The target is a DUF7480 domain-containing protein from an unclassified Pseudomonas, possibly just one domain of it: MMNKPLVLAAVILVGGCHGGAHAPQAYRAQVAAENGQLCVTLPDTRPGEYLRSLNIEDATTPRQGRVLGYPWQPGQYQPAAAGQCLPLLGYGFEAGHRYNLAVTVAVPDAQAGNGIGSGRFFSASFTLQGQPGAWQVVGEGR

The starting binder is a nanobody, numbered sequentially along its chain: QVQLVESGGGLVQPGRSLRLSCAASGYILSLFFNAWYRQAPGKQRELVASIVNDGLKMYADSVKGRFTISRDNGKNTVYLQMNSLKPEDTAVYYCNVFLRAYWGQGTQVTVSS

Computed backbone of the complex, before any changes:
Amino acid sequence: MMNKPLVLAAVILVGGCHGGAHAPQAYRAQVAAENGQLCVTLPDTRPGEYLRSLNIEDATTPRQGRVLGYPWQPGQYQPAAAGQCLPLLGYGFEAGHRYNLAVTVAVPDAQAGNGIGSGRFFSASFTLQGQPGAWQVVGEGR
Amino acid sequence: QVQLVESGGGLVQPGRSLRLSCAASGYILSLFFNAWYRQAPGKQRELVASIVNDGLKMYADSVKGRFTISRDNGKNTVYLQMNSLKPEDTAVYYCNVFLRAYWGQGTQVTVSS
Repeated sequence: MMNKPLVLAAVILVGGCHGGAHAPQAYRAQVAAENGQLCVTLPDTRPGEYLRSLNIEDATTPRQGRVLGYPWQPGQYQPAAAGQCLPLLGYGFEAGHRYNLAVTVAVPDAQAGNGIGSGRFFSASFTLQGQPGAWQVVGEGR
Repeated sequence: QVQLVESGGGLVQPGRSLRLSCAASGYILSLFFNAWYRQAPGKQRELVASIVNDGLKMYADSVKGRFTISRDNGKNTVYLQMNSLKPEDTAVYYCNVFLRAYWGQGTQVTVSS
């Protein structure tokens, strides 16, 4: 009697990291050094999306992460322009550290119902080497 | 050490509601990005809902209008209210803190007639 499905073998063939891996990303931010400056960009942003928050966790020194807010007032919204380096709001990056980063964008809607938002987030993980003015982005991030 | 405990899953009929809870210890949820993921058999985990510390909520298209994420900062707990459940919502639901590798054991939600 053949009662063992091939499905079991397919699971073993993946062979990747178990539940210890970072959460799956919804959208990817890109991180690079341009002229020695750290540049974070958001691909494929949509018209009417504005920058809302920058969330940064220093994974090298396990501490609470930082959430930094972009201006969120009528007349002060910052467009989420695809491919442009976004403001990093004065966050103090350190050489040799690993970072998890998430940028949220949202469409302003004063009438939105609770929990039904038109927001998205973009994320990246990266290691930073070098020094201010001469950064190099390495590792699995960008 | 961070611990996340999901609860509130179960077997329900289509159209019914469930409320999932994720209680955290060793970490202050209100300071960071919190999310619910789900994993159906044979599929990858997918993002269902997220809440940023400033209260912005984001949802997968498949659950918009039916699911609501919320947070009780006094209890250090994040919730997922799941209304109008469909068989397609059948999965193990996990909570997660800010892209970290911290996961609970998950809570099973089964929607069937």

The site is a face of target strands bearing Arg52, Glu57, Thr104 and Phe121, flanked by loops around Pro24 and Gln64. The nanobody meets it with all three CDRs and some framework. Every structure here comes from a model, and every binding effect is predicted from those structures rather than measured.

We begin with S50A in CDR2, whose predicted binding is on par with that of the starting design. The binder's Ser50 only grazes target Phe121, and alanine does the same, so the hydroxyl seems to add little. The starting design remains the current lead.

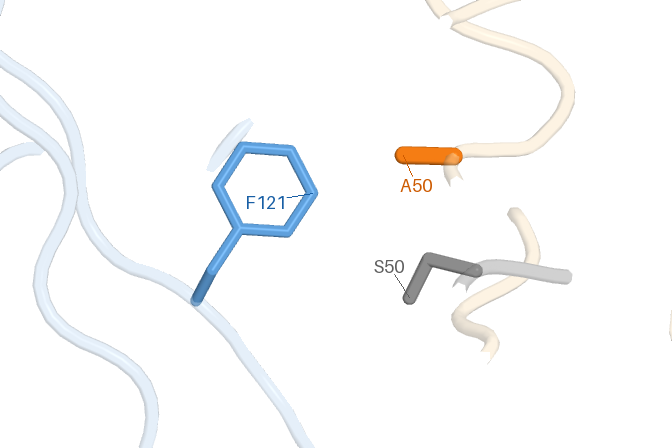
S50A beside target Phe121, with the old side chain gray, the new one orange and target residues blue. In every panel, a dashed line is a polar contact in that particular model; some don't hold up in repeat predictions, and the text doesn't count them.

N34M, in CDR1, is probably a neutral change, and is not kept. Neither side chain holds a lasting contact with the target. As the pose shifts, binder Leu99 picks up target Asn100 while binder Phe32 leaves target Gly65, perhaps an even trade.

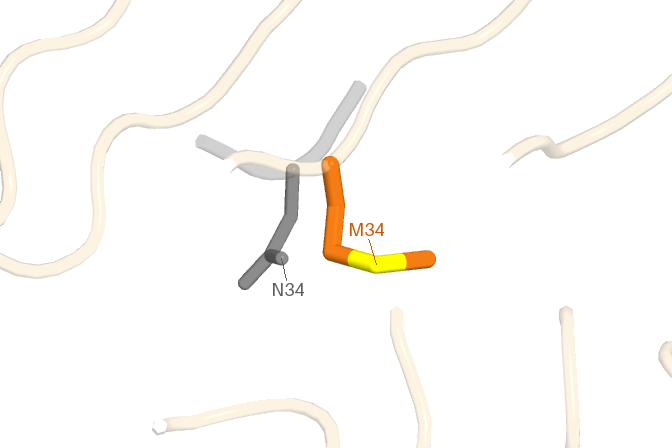
N34M, with no target residue near enough to draw.

Adding F32L in CDR1 and K57T in CDR2 should make little difference to binding. The binder's Phe32 rests against target Gly65, whereas the smaller leucine merely brushes Gly65 and Glu57. Position 57 of the binder has no stable contact either way. Neither mutation is kept, and their separate effects are unknown here.

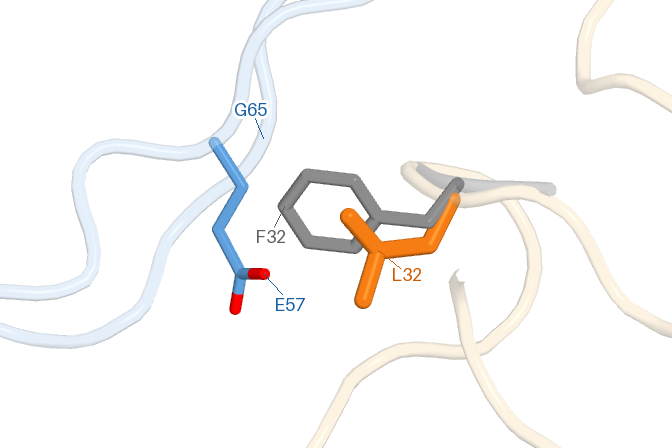
F32L near target Glu57 and Gly65, with the old binder overlaid on the new pose.

The CDR1 mutant I28T comes out about level in predicted affinity. Isoleucine just reaches target Gln64 and the smaller, polar threonine does not, but there was little contact to lose. The current lead stays.

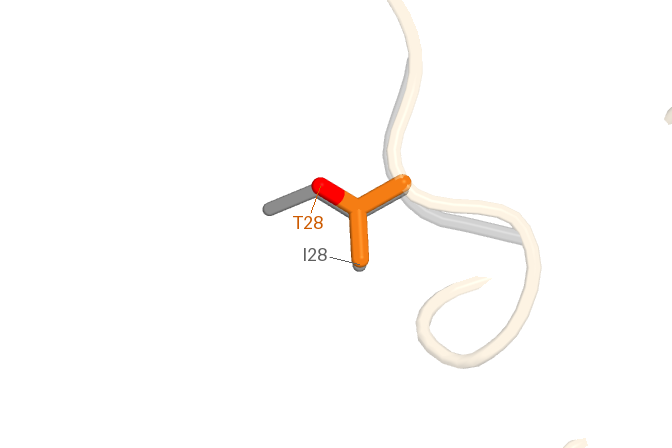
I28T, with the old binder overlaid on the new pose and no target residue in range.

Next come R100Q and A101D together in CDR3, and predicted binding is stronger. The binder's Arg100 had a salt bridge to target Glu57, which glutamine replaces with a hydrogen bond. Asp101 settles against target Gly19, where alanine only skimmed the chain. The pose also shifts, moving binder Phe32 from target Gly65 onto Asn100 and Leu101, and binder Leu31 onto target Arg63. That repacking may matter more than the lost charge pair, though neither mutation can take the credit alone. This mutant becomes the current lead.

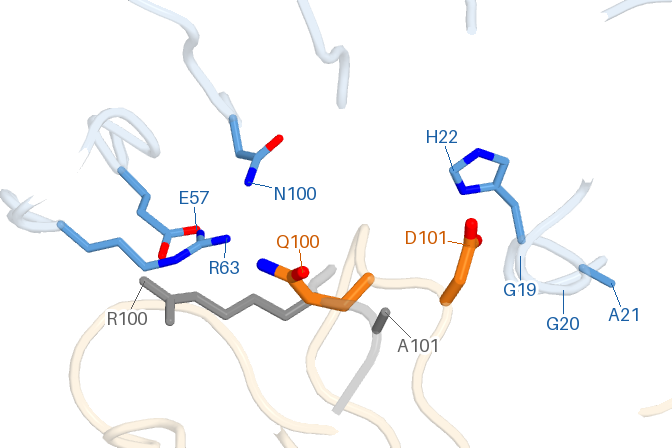
R100Q and A101D among target Gly19, Ala21, His22, Glu57, Arg63 and Asn100.

The CDR2 pair N53I and M58L probably makes a much worse binder. In the current lead, Asn53 lies against target Val67, and Met58 against target Gly119, Arg120 and Phe121. The mutant has no reliable modelled pose, so there are no new contacts to compare, and it is dropped.

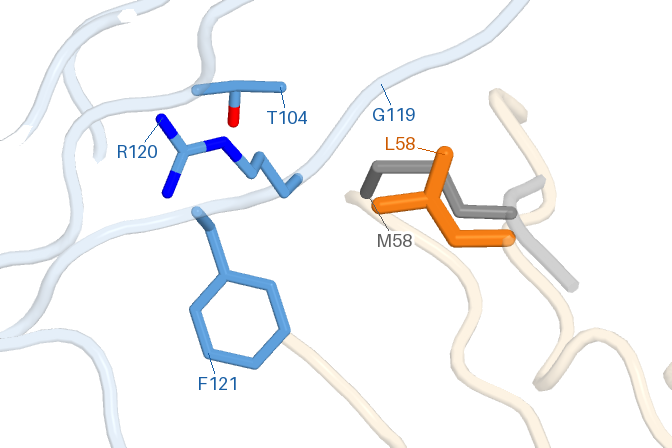
M58L with target Thr104, Gly119, Arg120 and Phe121.

Adding M58L alone should make binding tighter. Leucine covers the same stretch of target, Gly119 to Phe121, and being branched and less flexible than methionine it may pay less to sit there. This points to N53I as the trouble in the previous pair, perhaps because that spot needs a polar side chain. M58L joins the current lead.

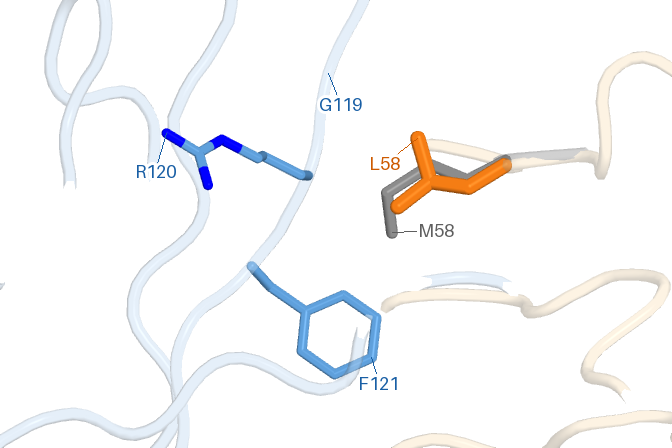
M58L against target Gly119, Arg120 and Phe121, with the old binder overlaid on the new pose.

K57T, now by itself, gives a predicted loss of affinity. Neither lysine nor threonine at this CDR2 position engages the target consistently, so the contacts do not explain the result. Lys57 stays.

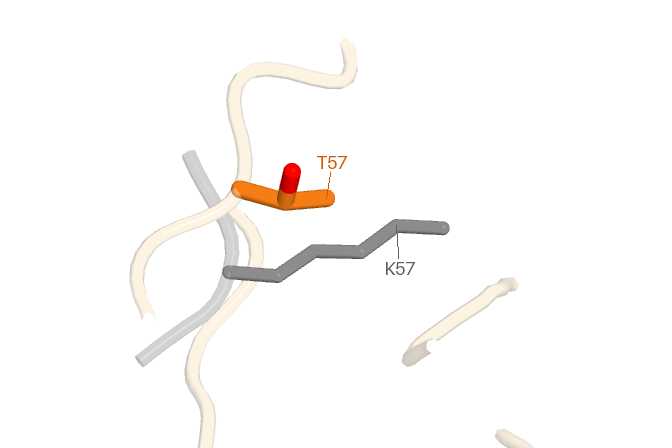
K57T, with no target residue close enough to show.

For F98W in CDR3, modelled binding is weaker than the current lead's. The binder's Phe98 lies on target Phe121 and Ser123, but tryptophan ends up on Ala23 instead, and binder Leu58 loses target Arg120. The larger ring may not fit against the strands, and it is left behind.

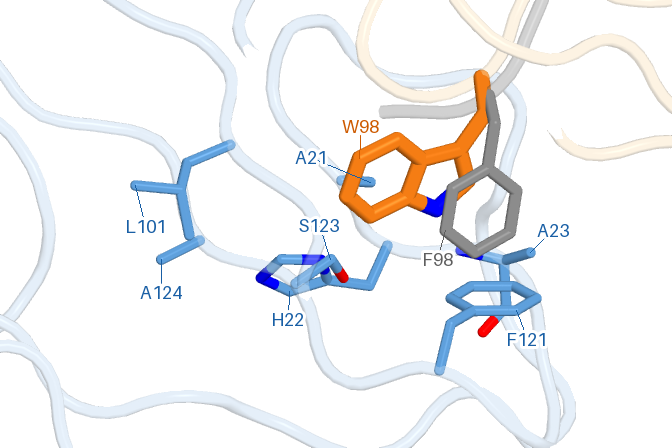
F98W near target Ala23, Phe121 and Ser123.

D54Q, in CDR2, is probably a worse binder. The binder's Asp54 forms a salt bridge with target Arg52 and hydrogen bonds to Ser53 and Thr104. The longer, neutral glutamine keeps none of these, and binder Phe33 slips off target Asn55 and Thr104. Aspartate seems to anchor its neighbors too, and it stays.

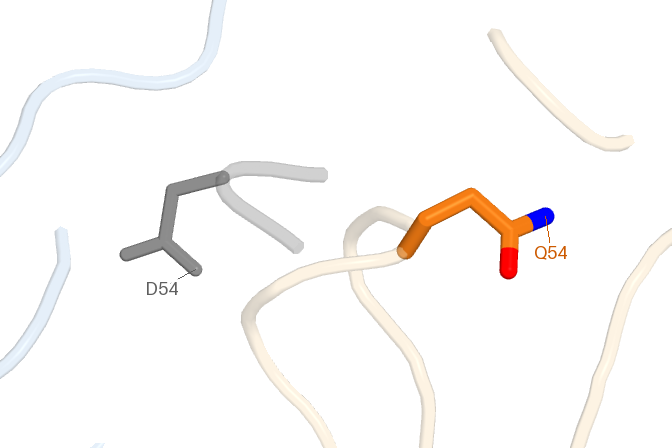
D54Q, with the old binder overlaid on the new pose and no target residue nearby.

Putting F32T into CDR1 should weaken binding greatly. By now the binder's Phe32 spreads across target Asn55, Glu57, Asn100, Leu101 and Ala102, while threonine scarcely reaches Asn55. A small polar group probably cannot cover this patch. The leucine tolerated earlier was larger and hydrophobic, and came before Phe32 moved here. The current lead is unchanged.

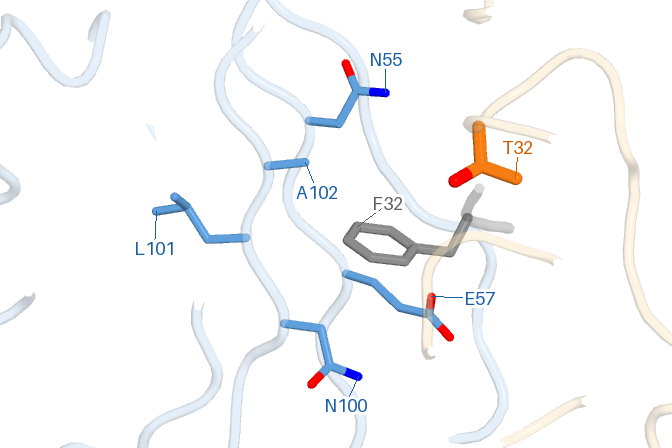
F32T facing target Asn55, Glu57, Asn100, Leu101 and Ala102.

Combining F33W in CDR1 with L58M in CDR2 brings a large predicted drop in affinity. The binder's Phe33 nestles among target Asn55, Ala102, Thr104 and Phe121, and Leu58 covers the adjoining strand. The mutant finds no convincing pose and is discarded. Since earlier designs accommodated Met58, crowding by tryptophan is the likelier cause, though it is not tested alone.

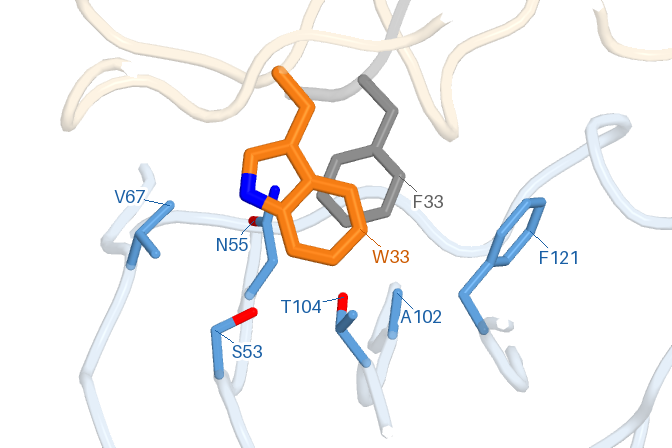
F33W among target Asn55, Ala102, Thr104 and Phe121.

With D54E, predicted binding is far weaker than the current lead's. Glutamate keeps the charge, yet loses the salt bridge to target Arg52 and both hydrogen bonds, and binder Phe33 again leaves target Asn55 and Thor104's strand contact. One extra methylene apparently puts the carboxylate out of register, so Asp54 remains.

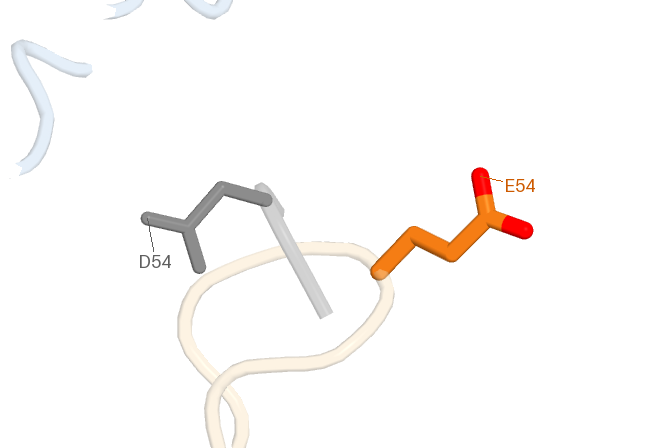
D54E, with the old binder overlaid on the new pose and no target residue within reach.

D54W is probably a much worse binder too. A bulky ring cannot reproduce aspartate's polar links to target Arg52, Ser53 and Thr104, and no dependable pose emerges. All three replacements are set aside, suggesting that this pose needs a side chain both short and acidic.

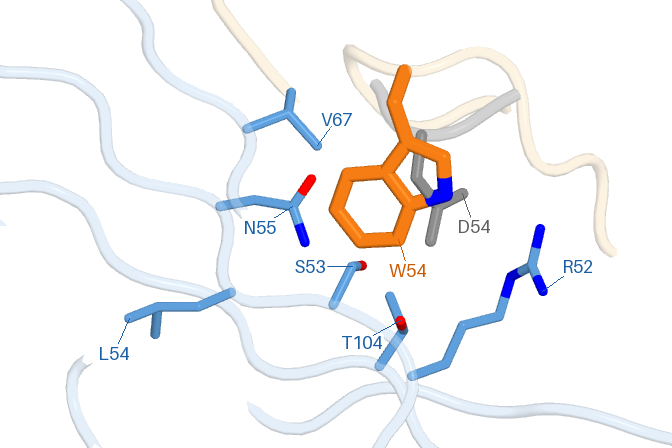
D54W overlaid on the earlier pose, near target Arg52, Ser53 and Thr104.

Adding F98L in CDR3 should tighten binding. Leucine gives up phenylalanine's packing on target Phe121 and Ser123 and only lightly touches Glu57 and Asn100, so its own contacts do not explain the gain. The nanobody adopts a different pose, which the smaller side chain may make room for. This is the new current lead.

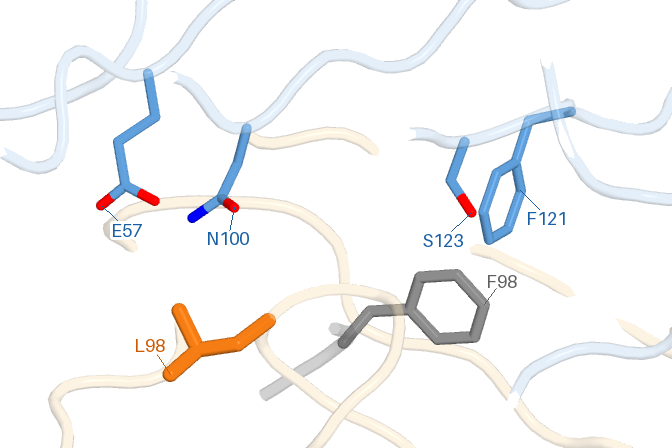
F98L with target Glu57, Asn100, Phe121 and Ser123.

K57T in CDR2 with L98V in CDR3 gives a large predicted affinity loss. Threonine still makes no lasting contact, while valine leans on target Phe121 and the pose shifts. Binder Leu31 loses its backbone hydrogen bond with target Gly65, binder Leu47 loses one to target Tyr27, and binder Ala35 leaves Phe121. K57T was already unfavorable alone, so valine cannot take all the blame. Neither is kept.

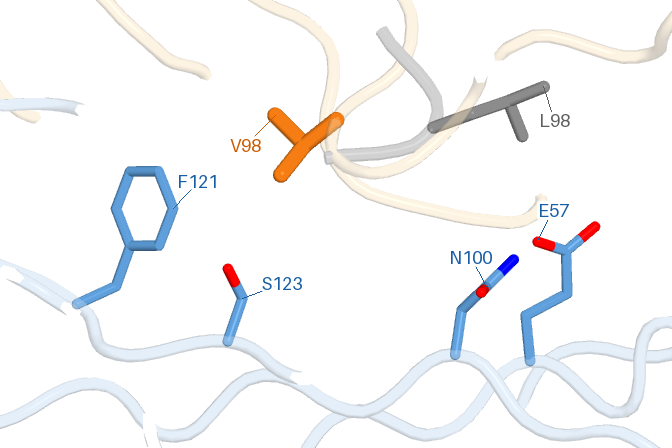
L98V with target Glu57, Asn100, Phe121 and Ser123.

The best design carries M58L, F98L, R100Q and A101D: QVQLVESGGGLVQPGRSLRLSCAASGYILSLFFNAWYRQAPGKQRELVASIVNDGLKLYADSVKGRFTISRDNGKNTVYLQMNSLKPEDTAVYYCNVLLQDYWGQGTQVTVSS

It is predicted to bind far better than the starting design, with moderate confidence in its interface.

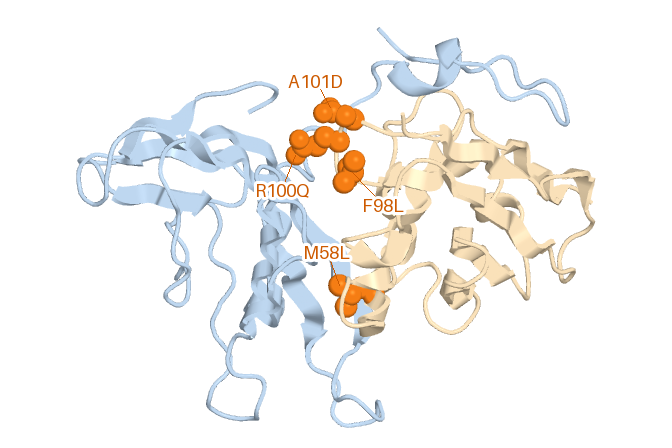
The final complex, with the target pale blue, the binder pale orange and the mutated side chains as orange spheres.

The predictions favor hydrophobic cover of this target's strand face. Binder Phe32 spans the patch around target Asn55 and Ala102, while binder Phe33, Leu47 and Leu99 gather around target Phe121. Leucine is preferred at binder position 58, beside target Thr104 and Gly119, and at 98, where it apparently lets the rest settle. Gln100 and Asp101 are favored as a pair, with Gln100 finally hydrogen bonding to the backbone of target Ser123.

In CDR2, the models favor keeping Lys57 and the short polar Asn53, which ends up hydrogen bonded to target Gln64 and Gly65. They also favor Asp54, although its replacements were tested before the last change of pose, after which it rests on target Val67 instead of pairing with Arg52. The changes to avoid are a small polar residue at binder position 32, a longer side chain at 54, and tryptophan at 98 and probably at 33.